# Mutating a minibinder against a Phytoactinopolyspora S9 family peptidase

Target, an S9 family peptidase from Phytoactinopolyspora (possibly a single domain): MPVLPPGLFRRWVHMQEEDTEDIRVYRPAEYPLPPARSRDGIEFRPDGTFVRWALGPVDAPVASDEQTWSGDSEDTLRLLGPDGGTDAVLRIADLTDDVLRLRPIQG

Starting minibinder: DLAFGYRVFRRFRREFRRDARRVFRRNRDPARKRQLLPVIFAHLAHETERLRPHMSEEEFQLVLRLLKEELERQLRKVQ

Structure prediction before any mutation:
């Protein structure tokens, strides 16, 4: 069974300023980010749950969505819809202690 | 003295058991459960590595060994 990198399993804040056409850039929730009225984020949980959340004006996370993730390989995972079908495919283009770069693939 | 290592283990065992209960509650497929329980272990092993500067080598290996034993215990419950 492919094993996703364990550093993936933490809260990530979208750093939209660093996005490219093909890459979404995320920083750890603890990372010093420029002030913003709100930022969205994601979390992959080891229990198989993928969570989307928003950071409000007082920096309180509000979870808005849950999906199931499934690992296809050490750098590729799928987000599953309520019927078990694939809603999105994500490639981990880069993962360090300070950055997660995701490449959405046709979804 | 291994006191800190046992304290780290007890905390991470609690987290492991919490996450494992969620795996068992949310997934009916035994194959999926067998996929996810090692993910919990790998996550907690990674968290143990982050604490390595605060542990002796003996404490570090103790925590990993005990967490692996917990993984084995959880895997024996899969049907």
């Amino acid at each position: 069974m492919p094993v996703l990198p364990p550093g993936l399993f933490r809260r990530w804040v979208h750093m939209q300023e660093e996005d490219t056409e093909d890459i979404r850039v995320y920083r750890p929730a603890e990372y010093p980010l420029p002030p913003a009225r709100s930022r969205d984020g994601i979390e992959f949980r080891p229990d198989g749950t993928f969570v989307r959340w928003a950071l409000g004006p007082v920096d309180a996370p509000v979870a808005s969505d849950e999906q199931t993730w499934s690992g296809d390989s050490e750098d590729t995972l799928r987000l599953l819809g309520p019927d078990g079908g694939t809603d999105a495919v994500l490639r981990i283009a880069d993962l360090t202690d300070d950055v997660l770069r995701l490449r959405p693939i046709q979804g | 003295d291994l006191a800190f290592g046992y304290r780290v283990f007890r905390r991470f065992r609690r987290e492991f058991r919490r996450d494992a209960r969620r795996v068992f509650r949310r997934n009916r497929d035994p194959a999926r459960k067998r996929q996810l329980l090692p993910v919990i272990f790998a996550h907690l092993a990674h968290e143990t590595e982050r604490l390595r500067p605060h542990m002796s080598e003996e404490e570090f290996q103790l925590v990993l060994r005990l967490l692996k034993e917990e993984l084995e215990r959880q895997l024996r419950k899969v049907q």

All structures and binding outcomes here are computed predictions, and none comes from an experiment.

## H43W

The starting design serves as the parent until a mutant outranks it. Its H43, in helix 2, packs against the target's loop residues F9 and P46, and this mutation replaces it with tryptophan.

The mutant ranks worse and cannot be placed on the target with confidence. The fused rings of tryptophan may be too broad for this spot.

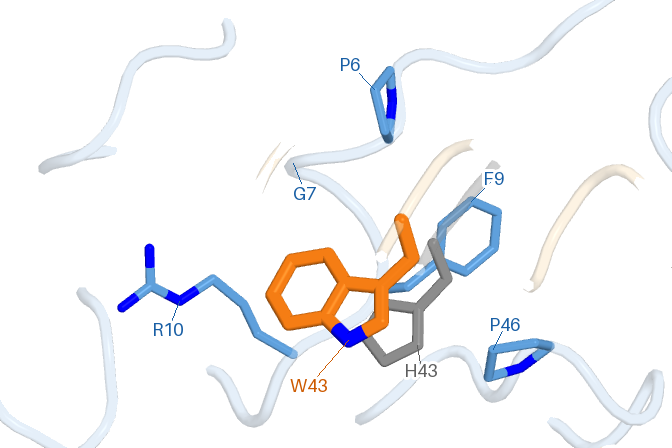
H43W near target P6, G7, F9, R10 and P46, with the old side chain gray, the new one orange and target residues blue. Only one of the repeated predictions is pictured each time, with dashes for its possible hydrogen bonds; a bond that most other predictions lack is treated as absent in the text.

## V39R

Binder V39, a turn earlier in helix 2, touches target F9, P46 and W69.

With arginine here, the design ranks worse and has no reliable docking position. A long, charged side chain is probably a poor match for three largely nonpolar rings.

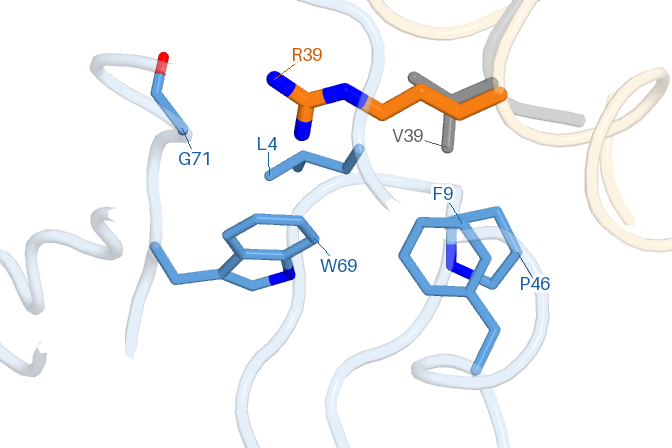
V39R with target L4, F9, P46, W69 and G71.

## R50G

Farther along helix 2, R50 lies close to target R10, another positive charge. Glycine removes the side chain altogether.

The result ranks worse, and its binding mode is uncertain. Glycine can destabilize a helix, but the arginine may also contribute something that its contacts do not reveal.

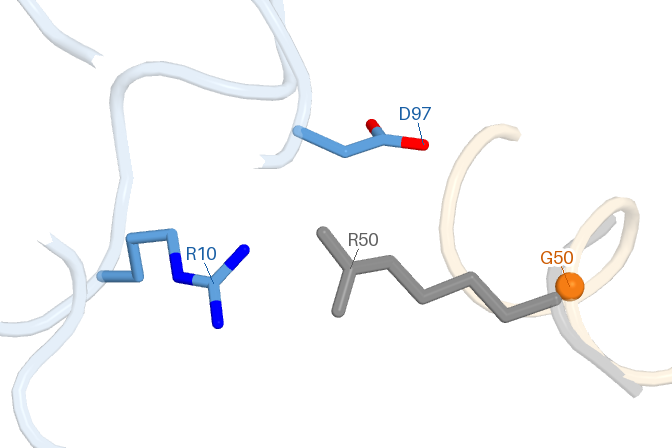
R50G beside target R10 and D97.

## R32Q

R32, early in helix 2, forms a hydrogen bond to the backbone of target strand residue W69. Glutamine is shorter and neutral.

This mutant ranks worse, with no dependable model of the complex. Glutamine can donate hydrogen bonds too, but may lack the reach or geometry for this one.

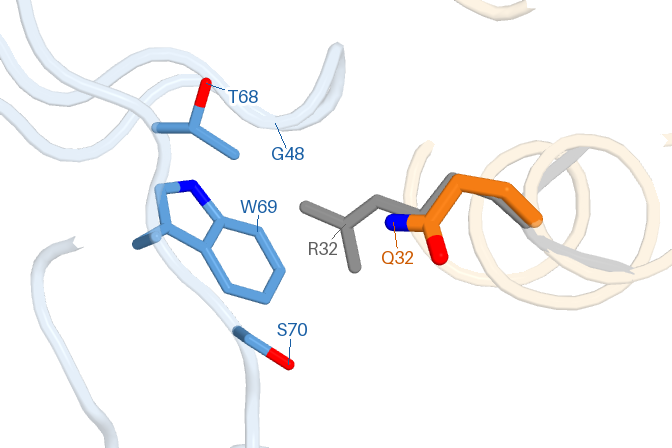
R32Q, overlaid on the parent's pose, with target G48, T68, W69 and S70.

## R22K

In helix 1, R22 rests against the target's loop residue D47. Lysine preserves its positive charge.

The substitution ranks worse and leaves the binder's placement in doubt. Charge alone seems insufficient, so arginine's flat guanidinium group may matter beside the aspartate.

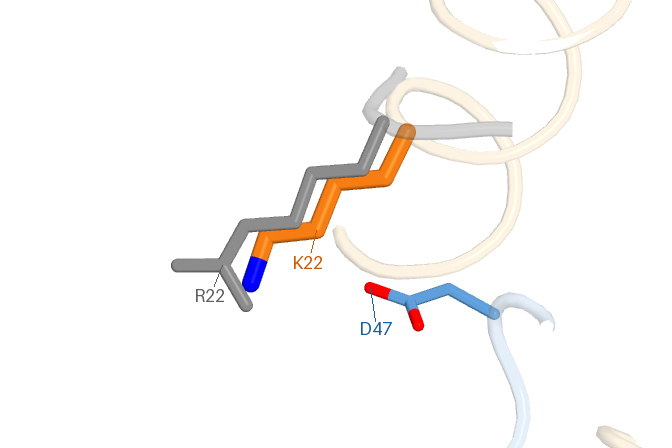
R22K next to target D47.

## R26Y

R26, also in helix 1, packs against and hydrogen-bonds to target T49, and makes a salt bridge with target E66.

The tyrosine mutant ranks about the same, and the parent is kept. Tyrosine cannot form a salt bridge, which suggests that this one is dispensable, although the modelled complex is too uncertain to show whether anything replaces it.

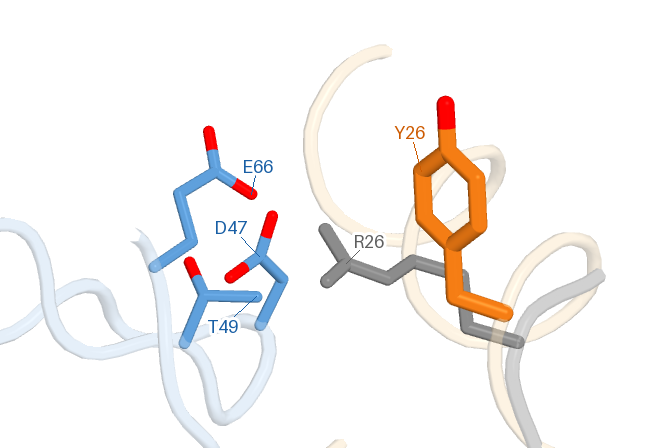
R26Y with target D47, T49 and E66.

## V23T

V23 in helix 1 packs against target D47. Threonine has nearly the same shape, with a hydroxyl in place of one methyl group.

The design ranks worse, and no convincing pose emerges. Possibly the hydroxyl is partly shielded from water without finding a partner.

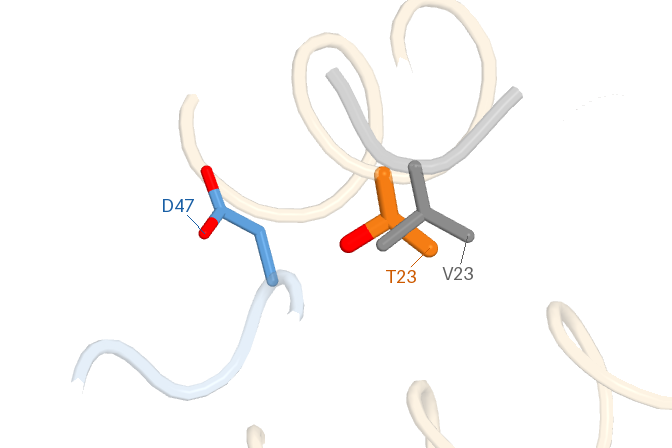
V23T alongside target D47.

## D19L

D19, in helix 1, only grazes target P46 and D47. Leucine exchanges its negative charge for a nonpolar side chain.

D19L ranks better and becomes the parent. L19 packs against target P46, and binder R22 gains a salt bridge with target D47. The leucine probably helps by covering the proline, while losing the aspartate may both ease repulsion from D47 and free R22 to pair with it.

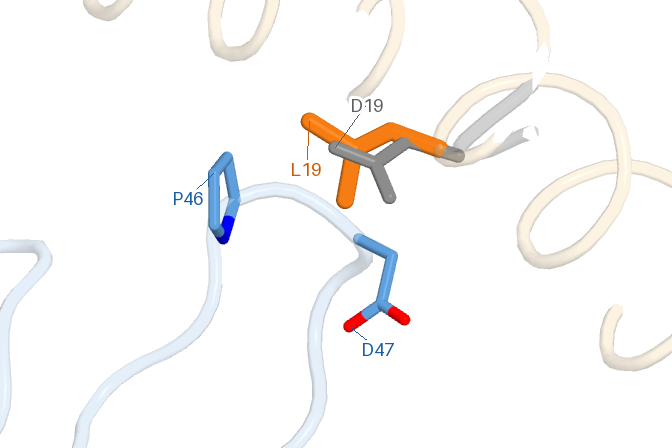
D19L with target P46 and D47.

## R50L

In the D19L parent, R50 still sits near the like-charged target R10. Leucine removes the charge while favoring a helix.

This mutant ranks worse and is not docked with any certainty. Since glycine also lowers the rank, helix stability alone is an unlikely explanation. The contacts leave the preference for arginine unexplained.

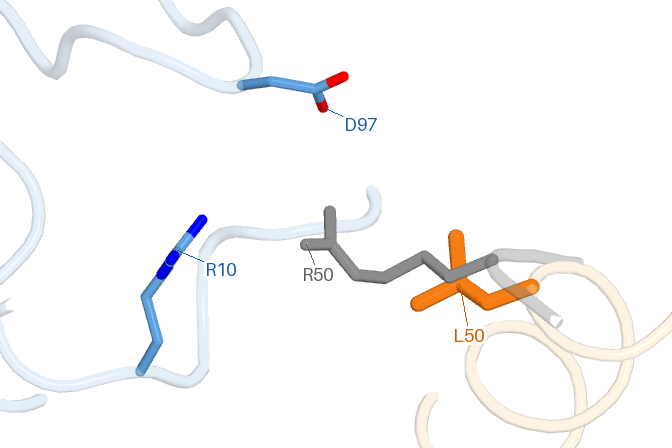
R50L beside target R10 and D97.

## R32K

Lysine now replaces R32, the hydrogen-bond donor to the backbone of target W69, and retains the charge.

It ranks far worse, and the model settles on no trustworthy arrangement. Together with R32Q, this suggests that the bond depends on arginine's length and planar array of donors, beyond polarity or charge.

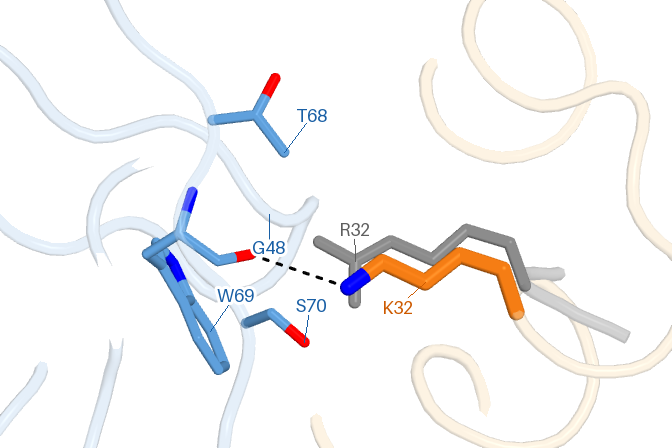
R32K with target G48, T68, W69 and S70.

## H46D

H46 in helix 2 lies against P6 and G7, in a helical stretch of the target. Aspartate replaces its ring with a short, acidic side chain.

The mutant ranks far worse, with its position on the target unresolved. Proline and glycine offer a shallow surface that a ring can cover, whereas a carboxylate there would probably give up water for little return.

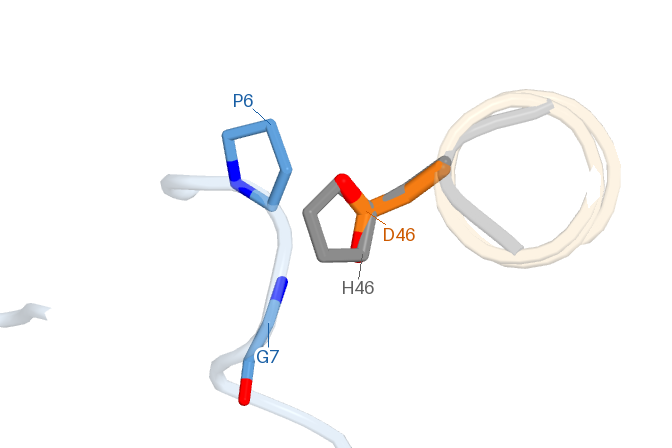
H46D, overlaid on the parent's pose, with target P6 and G7.

## R22Y

Binder R22 now both packs against target D47 and forms a salt bridge with it, though it also approaches the positive target R45.

Tyrosine here ranks far worse and yields no credible pose. It cannot keep the salt bridge, which likely outweighs any relief from R45. Given the lysine result, both the charge and the shape of arginine appear useful.

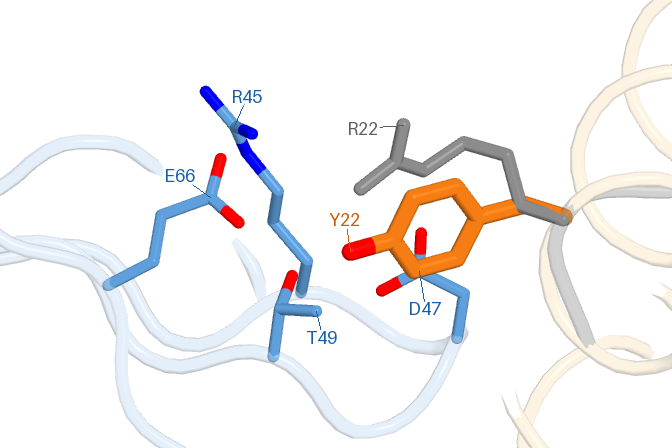
R22Y, overlaid on the parent's pose, with target R45, D47, T49 and E66.

## I40F

I40, in helix 2, packs against target P46. Phenylalanine is also hydrophobic, but larger and flat.

The change ranks far worse, and the predicted docking is unreliable. A rigid ring may crowd the target loop or disturb the binder's own packing.

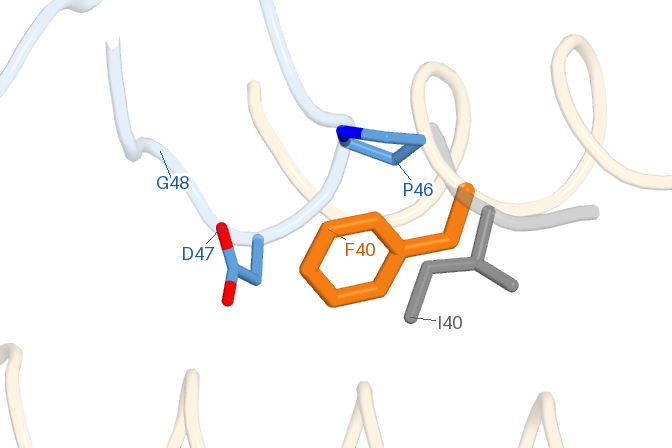
I40F near target P46, D47 and G48.

## H43Y

Binder H43, still in contact with target F9 and P46, is changed to tyrosine.

This mutant ranks better, making D19L/H43Y the parent. Y43 touches the same two residues, so the gain probably comes from a closer fit. A single six-membered ring may cover them more fully than histidine without the width of tryptophan.

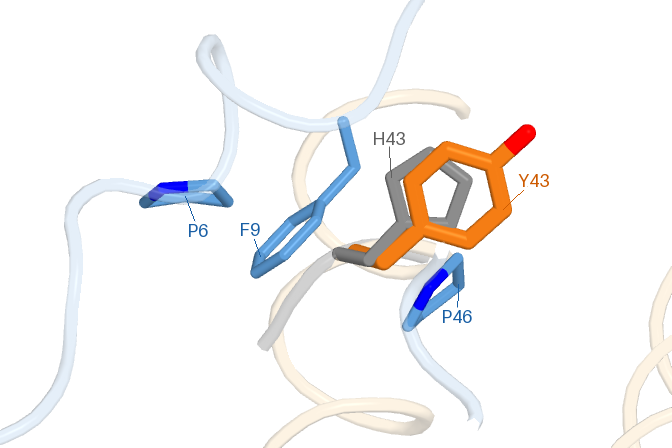
H43Y with target P6, F9 and P46.

## A42V

A42, in helix 2, makes only marginal contact with target P6. Valine adds two methyl groups.

The mutant ranks worse, even though V42 does pack against P6. The added contact does not explain the decline, but valine's branching near the backbone may suit the helix less well than alanine.

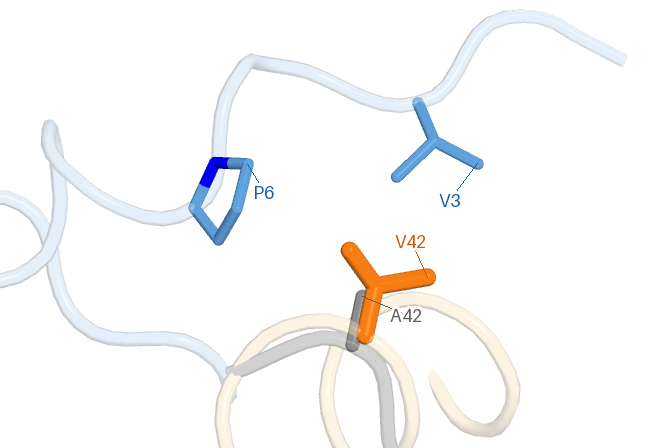
A42V near target V3 and P6.

## H46Y

Tyrosine replaces binder H46, whose ring lies against target P6 and G7.

The design ranks far better, and the mutation is kept. Y46 maintains both contacts and adds a hydrogen bond to the target's loop residue D97. Unlike aspartate, tyrosine keeps a ring over the shallow surface, and its hydroxyl can reach an acidic partner beyond. That combination probably accounts for the gain.

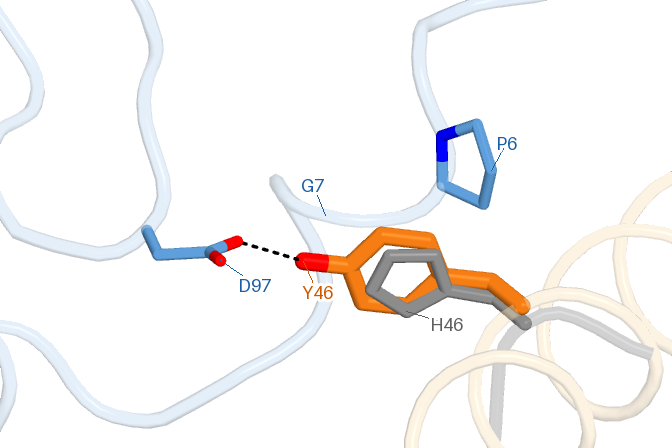
H46Y with target P6, G7 and D97.

## What this target favors

The best design is D19L/H43Y/H46Y, which ranks far better than the starting design and has a confidently predicted interface.

Final sequence: DLAFGYRVFRRFRREFRRLARRVFRRNRDPARKRQLLPVIFAYLAYETERLRPHMSEEEFQLVLRLLKEELERQLRKVQ

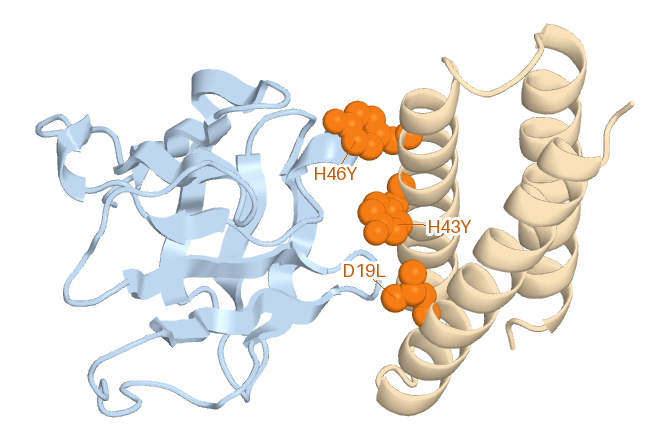
The final complex, with the target pale blue, the binder pale orange and the mutated side chains as orange spheres.

The predictions favor nonpolar side chains of the right size around target P46. Binder L19, V39, I40 and Y43 all touch it, with V39 and Y43 also covering target F9. Binder L36, which is never mutated, extends this packing to target D47, G48 and W69, and V23 rests on D47. Over target P6 and G7, the preferred residue is tyrosine at binder position 46, which also hydrogen-bonds to target D97.

Arginine is favored at binder position 22, pairing with target D47, and at 32, bonding to the backbone of target W69. Neither lysine substitution does as well. Arginine is also preferred at 50 despite the nearby like charge, while position 26 appears more tolerant.

The predictions argue against oversized rings at binder positions 40 and 43, valine at 42, threonine at 23, and the charges of aspartate at 19 or 46 and arginine at 39. Extra contact is favored only where the side chain's shape and polarity suit the site.